# Binder variants against a bacterial VanZ-like protein

The surface this minibinder covers on a bacterial VanZ-like domain-containing protein is a long, mostly helical strip of hydrophobic side chains, with lysines at either end. The 83-residue binder lays its second and third helices along that strip. All structures and binding outcomes described here come from computation rather than measurement.

Target sequence: MSEDKLLFSINYWLPVFFWMGVIFYLSGQPDLSSGLPHFYDWVLRKAAHITEYFILTFLLARALSRNFNPKKALLLSAIIALTYAFSDEYHQTFIYGRLGSIKDIGIDGIGIISAIYYRKDAK

Starting binder: PSLSDYTPAEIIAKLMNGDLTKKQSNEKLKIALTAMFDASEAMLKLMKKNPNLSEEDKATAVALGKFIDALRAELEELLAEDQ

Modelled complex:
């Protein structure tokens, strides 16, 4: 096995695991107030959810395209990202002491669907 | 050669590169995907038991359920075509 094959695997998968860690870290911050008026703070929080899962789905699809055709890679990335969204809401239960929000998972899903649509067009 | 002669990454690569038939590889993938779909549906059902769901929460739950169903149908169809 060549070092080049290992380096290519790292190049494709390291960003995925890094970004998953970023999402996990940000979800573990119990009081991330922007200091802005309530409406802008709400918008920024929703935008963060969409952006987090857009990027995750894109990176997953990029990595999975090494092993699967583009359509299979996109669908696999979607279910992996969605499962991660459910697990992230469960993790927030330990941080905030409440069940996760269905609306937050729905917003994460918008990010996932956006990434699928973007990646499909960028082929 | 024994399995101890390969790294875990090499074992995975051999499975992905066709040391299994395409059908055998698809069956293992289908098992993993079924677990992921079932876990997502189970979590969604648990969250829907909240008696204080807003109408937005109810609508989002319907949309998420449809999204899960669509992904499952497309992936199952795609895996069947790879036989």
């Amino acid at each position: 096995m060549s070092e080049d094959k290992l380096l290519f695997s790292i190049n494709y998968w390291l960003p995925v695991f890094f970004w998953m860690g970023v999402i996990f870290y940000l979800s573990g911050q119990p009081d991330l107030s922007s200091g802005l008026p309530h409406f802008y703070d709400w918008v920024l929080r929703k935008a963060a959810h969409i952006t987090e899962y857009f990027i995750l789905t894109f990176l997953l699809a990029r990595a999975l395209s090494r092993n699967f055709n583009p359509k299979k890679a996109l669908l696999l990335s979607a279910i992996i990202a969605l499962t991660y969204a459910f697990s992230d809401e469960y993790h927030q239960t330990f941080i905030y002491g409440r069940l996760g929000s269905i609306k937050d998972i729905g917003i994460d899903g918008i990010g996932i669907i956006s990434a699928i649509y973007y990646r499909k067009d960028a082929k | 050669p024994s399995l101890s002669d390969y790294t875990p990454a090499e074992i995975i690569a051999k499975l992905m590169n066709g040391d299994l038939t395409k059908k055998q590889s698809n069956e293992k993938l289908k098992i993993a995907l079924t677990a992921m779909f079932d876990a997502s549906e189970a979590m969604l059902k648990l969250m829907k038991k909240n008696p204080n769901l807003s109408e937005e929460d109810k609508a989002t739950a319907v949309a998420l359920g449809k999204f899960i169903d669509a992904l499952r149908a497309e992936l199952e169809e795609l895996l069947a075509e790879d036989q």

Every swap is in the binder, and each mutant is compared with the parent sequence, meaning the best design so far.

Mutant 1. F37→N + L78→K replaces residues resting against target I79 and target K71 and K72, respectively. Predicted binding is far looser than the parent's. No reliable arrangement emerges, but lost hydrophobic packing or repulsion between lysines could be responsible.

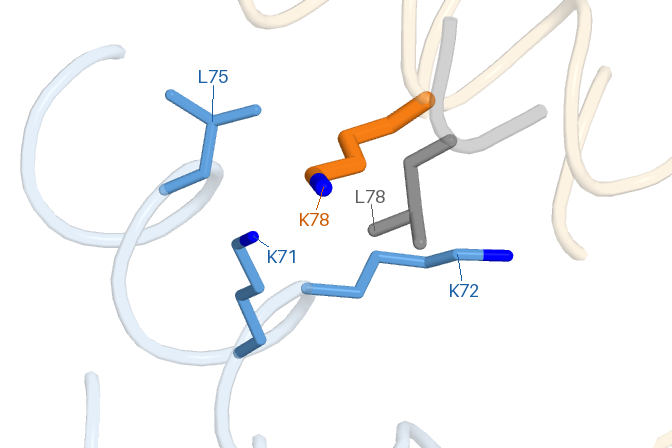
L78→K beside target K71, K72 and L75, with the old side chain gray, the new one orange and target residues blue. These views use one predicted model apiece and draw its polar contacts as dashes; the description keeps to bonds found in a majority of the models.

Mutant 2. E56→Y alters a helix 3 glutamate that only grazes target K103. With this swap, the modelled complex seems much more loosely bound. Its geometry is uncertain; perhaps a negative charge near that lysine helps even without close contact.

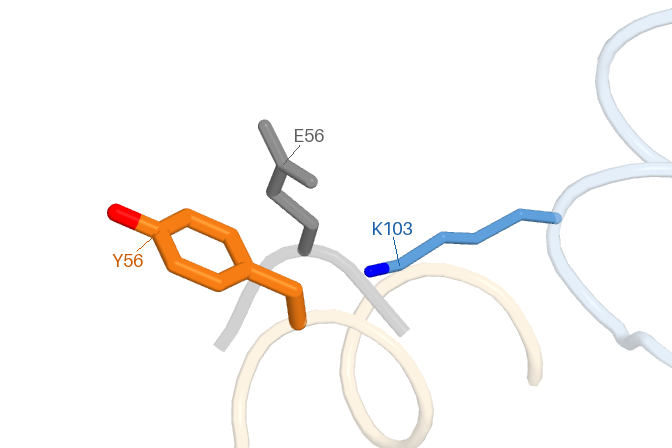
E56→Y near target K103.

Mutant 3. L53→I changes a loop leucine lying against target I102. The result is a large loss in predicted binding. The binder cannot be placed reliably, though isoleucine's branch next to the backbone may fit this loop poorly despite its similar chemistry.

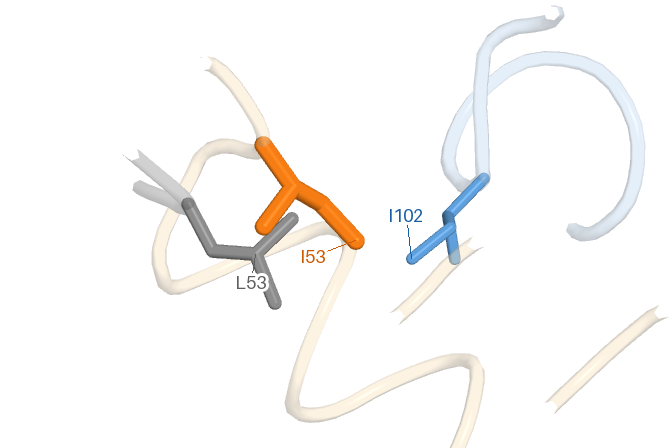
L53→I near target I102, overlaid on the parent's pose.

Mutant 4. S40→L + M43→A changes helix 2, where the serine hydrogen-bonds to target T83, the methionine reaches target Y90, and both touch target F86. Predicted binding is about level with the parent's, which stays in place. Binder L40 meets target L82, T83 and F86, while A43 keeps only target F86. Added packing may offset the lost contacts.

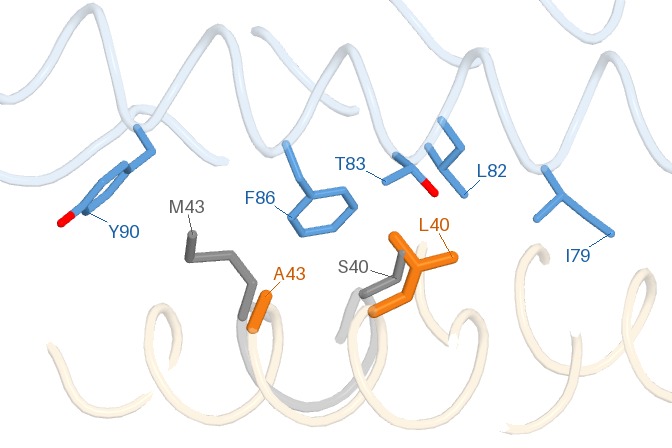
S40→L + M43→A among target L82, T83, F86 and Y90.

Mutant 5. L53→V + D57→K replaces the neighbours of target I102 and K103, respectively. With both swaps, the modelled complex seems far less tightly bound. It has no dependable structure; a shorter loop side chain and a positive charge facing lysine are both plausible causes.

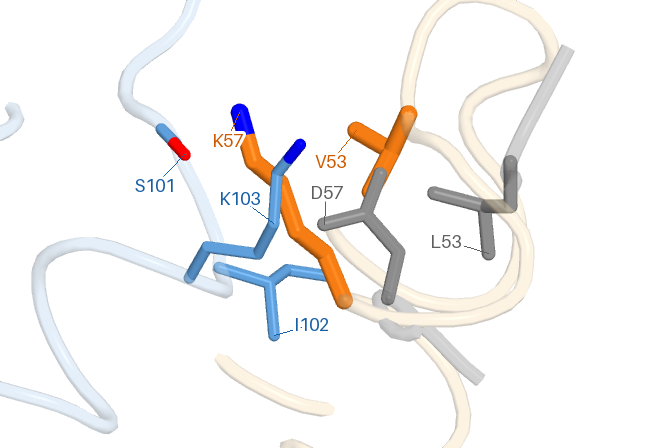
L53→V + D57→K near target S101, I102 and K103, overlaid on the parent's pose.

Mutant 6. L64→F enlarges a helix 3 residue seated on target I105 and G106. Predicted binding falls steeply. No clear placement results, but glycine lets a neighbour approach the target backbone closely, perhaps leaving no room for a ring.

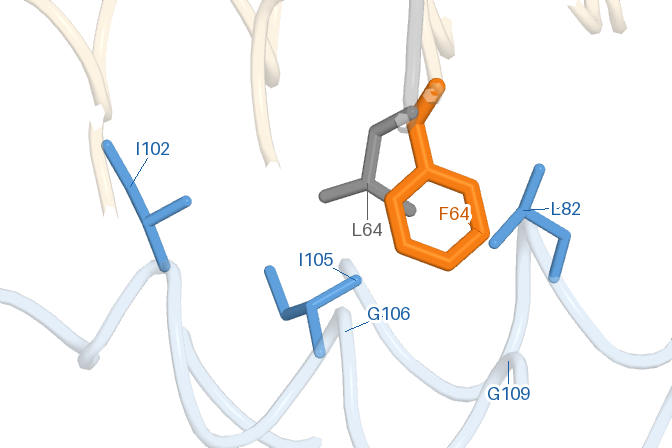
L64→F near target I105 and G106, overlaid on the parent's pose.

Mutant 7. L29→M changes a helix 2 contact with target F68 and L76. The mutant is computed to bind much like the parent and is not kept. Methionine retains only target F68, suggesting some tolerance in the hydrophobic packing here.

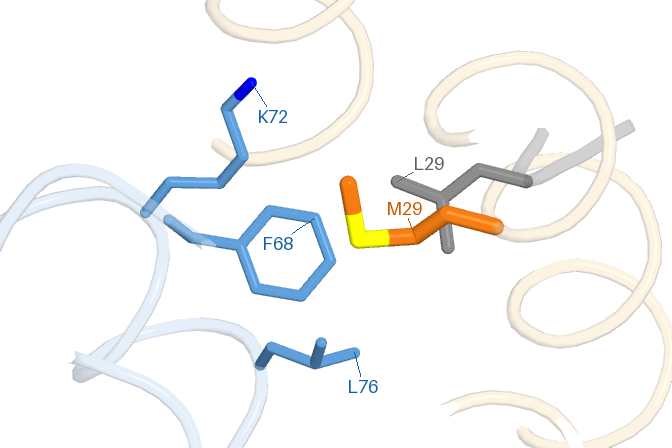
L29→M beside target F68, K72 and L76.

Mutant 8. M47→S + T60→E replaces a methionine nestled among target F86, G100, S101, I102 and I105, and a threonine touching target I102. With this pair, the modelled complex looks much weaker. Its contacts are unresolved, but serine may leave a hollow, and glutamate may put charge against a hydrophobic surface.

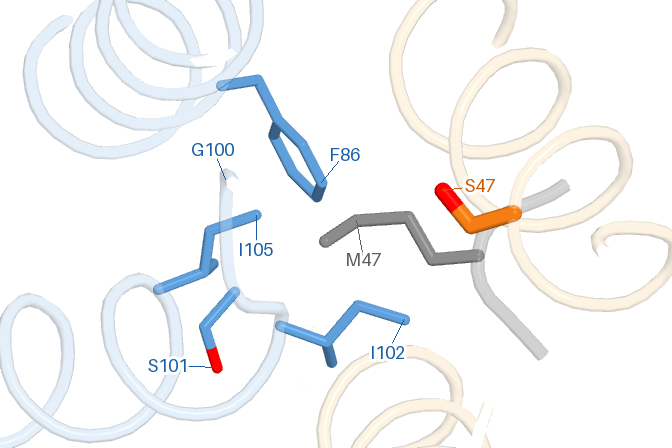
M47→S among target F86, G100, S101, I102 and I105.

Mutant 9. D57→E + E74→T alters an aspartate against target K103 and a glutamate that salt-bridges to target K71 and touches target L75. The outcome is a large predicted loss of binding. Without a trustworthy structure, either the longer acid or the missing salt bridge could be to blame.

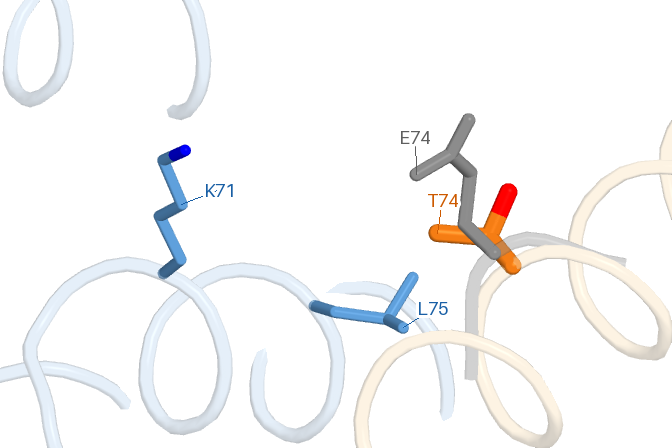
E74→T beside target K71 and L75.

Mutant 10. F37→L trims the helix 2 side chain lying on target I79. Predicted binding is tighter, and this becomes the parent sequence. Leucine keeps that contact, while binder L33 gains target I79 and binder L78 gains target L75, though helix 3 loses target A78 and L82. A side chain less bulky than a ring may let the helices settle better.

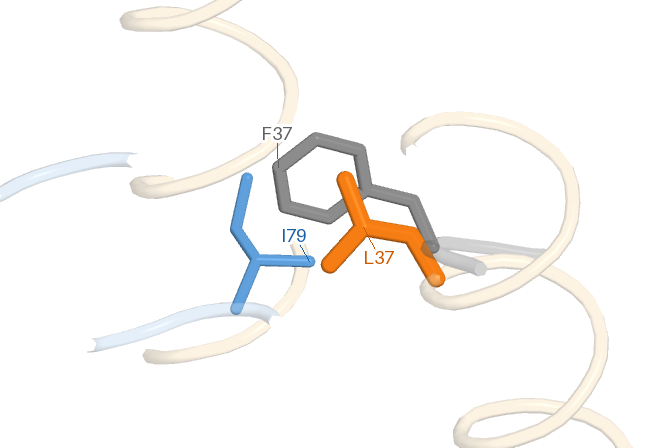
F37→L against target I79.

Mutant 11. N17→R changes a helix 1 residue that brushes target M1 and K5. With arginine, the modelled complex seems just as tightly bound, so the parent stays. The new side chain finds no lasting partner, which may explain the indifference.

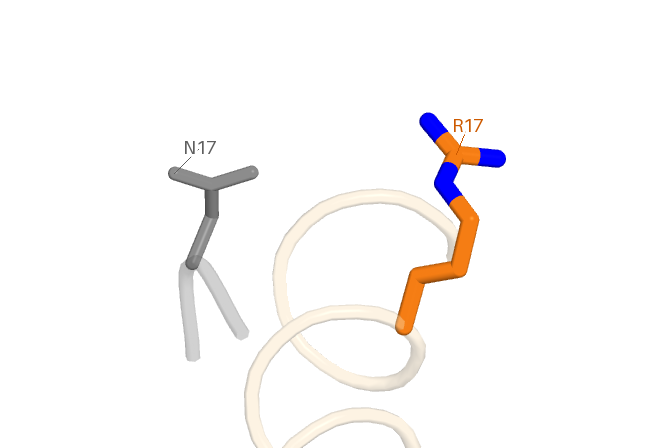
N17→R, with the parent overlaid on the new pose and no target residue close enough to draw.

Mutant 12. L37→M revisits the contact with target I79. The result is parity in predicted binding, and leucine stays. Methionine touches the same residue, suggesting that either non-aromatic hydrophobic side chain serves.

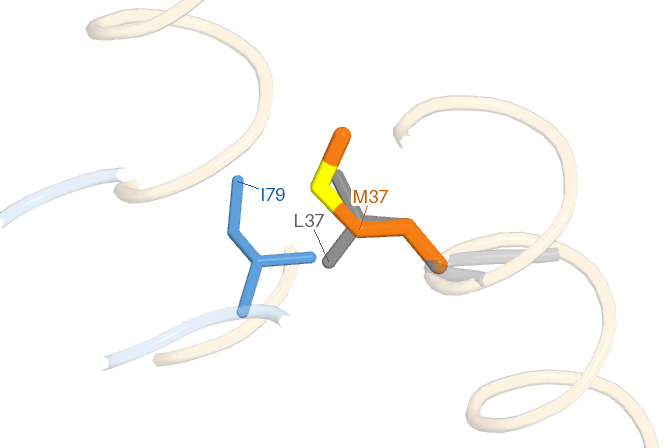
L37→M against target I79.

Mutant 13. M47→Y + L53→V replaces the methionine between target F86 and the region around I102, and the leucine on target I102. Predicted binding is looser than the parent's. Tyrosine keeps target G100, I102 and I105 but loses F86 and S101, while valine makes no lasting contact. New contacts elsewhere, including binder L44 and L64 on target I102, apparently do not compensate.

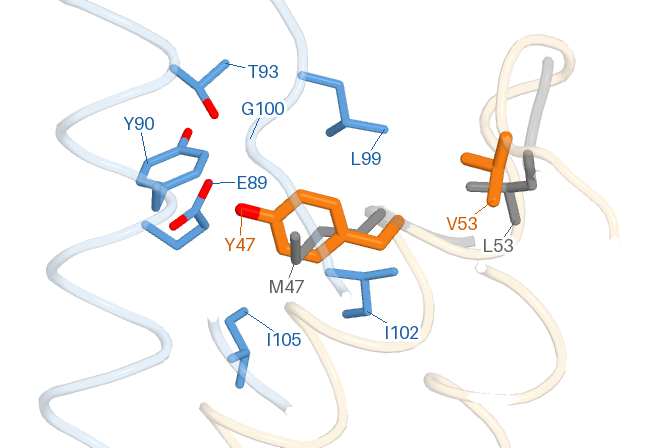
M47→Y + L53→V near target G100, I102 and I105.

Mutant 14. N17→L + L33→I changes the asparagine skimming target M1 and K5 and a leucine on target L76 and I79. With these swaps, the modelled complex seems far more loosely bound. No credible placement emerges, so the contacts cannot explain the loss or assign it to either swap.

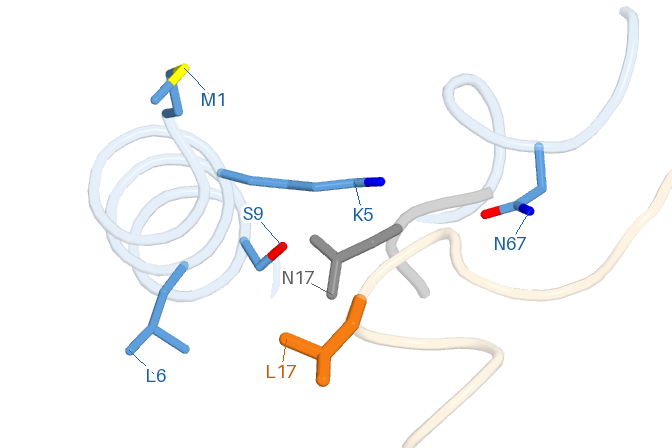
N17→L near target M1, K5, S9 and N67.

Mutant 15. D57→V removes an aspartate that now touches target I102 and K103 and hydrogen-bonds to the latter's backbone. Predicted binding shows a loss relative to the parent. Valine touches both residues but cannot make that hydrogen bond, and binder L53 leaves target I102. The short acid probably helps position this end of the binder.

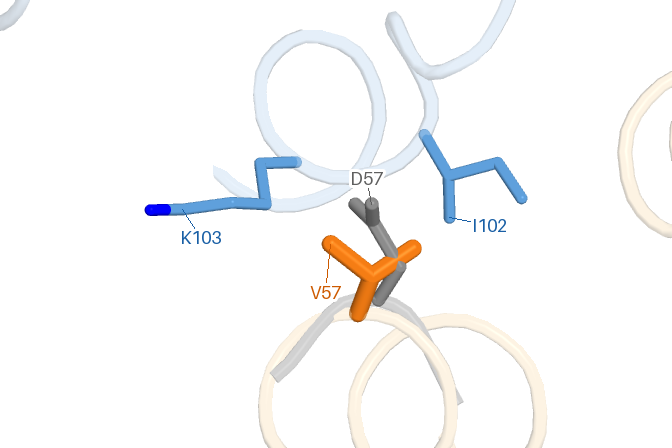
D57→V beside target I102 and K103.

Mutant 16. S40→F + M43→L replaces the serine bonded to target T83 and a methionine now touching target F86, S87 and Y90. Binding is predicted to be far looser. The structure is uncertain, but since the leucine and alanine pair is tolerated, this bulkier pair may crowd target F86.

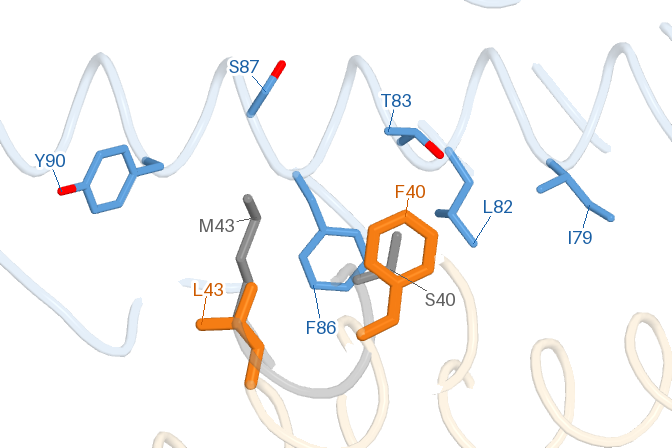
S40→F + M43→L among target T83, F86, S87 and Y90.

Mutant 17. L33→G + L75→M changes a helix 2 leucine on target L76 and I79 and a helix 3 leucine facing the target's own L75. With both, the modelled complex seems more tightly bound, and the mutant becomes the parent sequence. Glycine scarcely reaches target I79, and methionine keeps target L75. Elsewhere, binder L15 and L20 engage target N67, and binder S25 meets target F68. Removing bulk may let this end draw closer, although neither swap is tested alone.

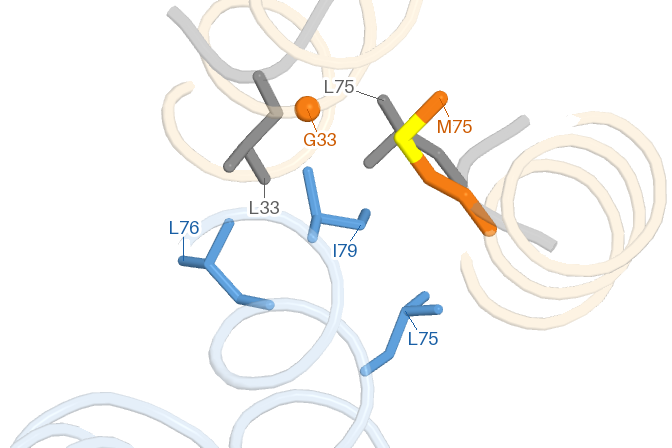
L33→G + L75→M beside target L75, L76 and I79.

Mutant 18. K28→F replaces a helix 2 lysine in marginal contact with target F68. The result is a gain in predicted binding, and the swap joins the parent sequence. Phenylalanine lies against target F68 and L76, a hydrophobic patch that probably suits a ring better than a charge. Binder M16 also gains target F17, and binder D57 forms a salt bridge with target K103.

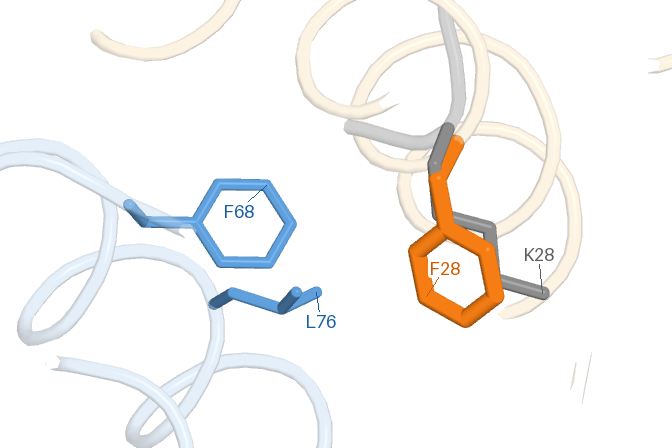
K28→F beside target F68 and L76.

Mutant 19. L20→M changes a loop residue that rests on target N67 and hydrogen-bonds to it through the binder backbone. Predicted binding is essentially indistinguishable from the parent's, so leucine stays. Both contacts persist, plausibly because a backbone bond depends little on the side chain, although binder S25 loses its hydrogen bond to target N67.

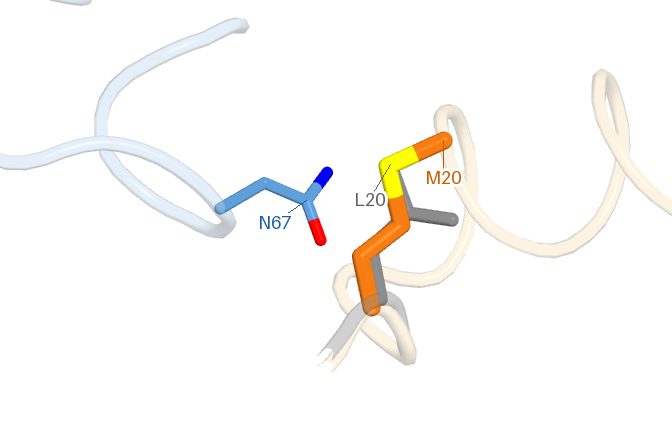
L20→M beside target N67.

The best design overall is mutant 18, which carries K28→F + L33→G + F37→L + L75→M. It is predicted to bind far better than the starting binder, and its interface is modelled with confidence.

Final binder: PSLSDYTPAEIIAKLMNGDLTKKQSNEFLKIAGTAMLDASEAMLKLMKKNPNLSEEDKATAVALGKFIDALRAEMEELLAEDQ

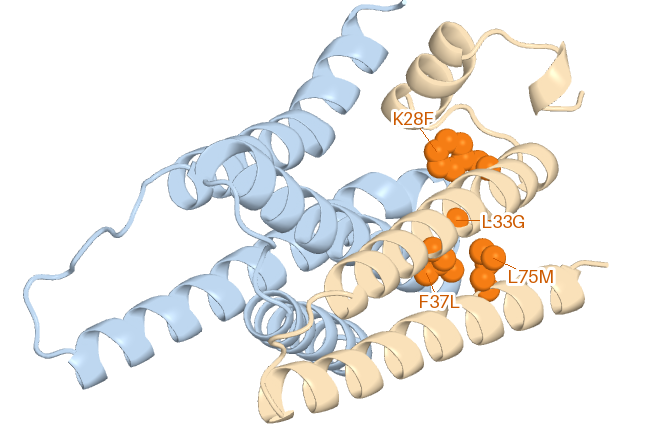
The final complex, with the target pale blue, the binder pale orange and side chains that differ from the start as orange spheres.

Against this target, the predictions favor hydrophobic side chains of carefully matched size. On binder helix 2, that means phenylalanine at 28 against target F68 and L76, leucine or methionine at 37 against target I79, and methionine at 47 between target F86 and I102. Leucines at binder 53 and 64 cover target I102, I105 and G106. Glycine at 33 and methionine at 75 are favored as a pair, alongside contacts from helix 1 and the following loop to target N67.

At the ends of the strip, the predictions favor keeping acids near the target's lysines, especially binder E56 and D57 by target K103. Binder D82 also pairs with target K72, though no mutant tests it. Binder positions 17, 20 and 29 allow some variation. The swaps to avoid on their own evidence are isoleucine at 53, tyrosine at 56, valine at 57 and phenylalanine at 64. Paired swaps also argue, less directly, against polar replacements in the hydrophobic strip and extra bulk across binder positions 40 and 43.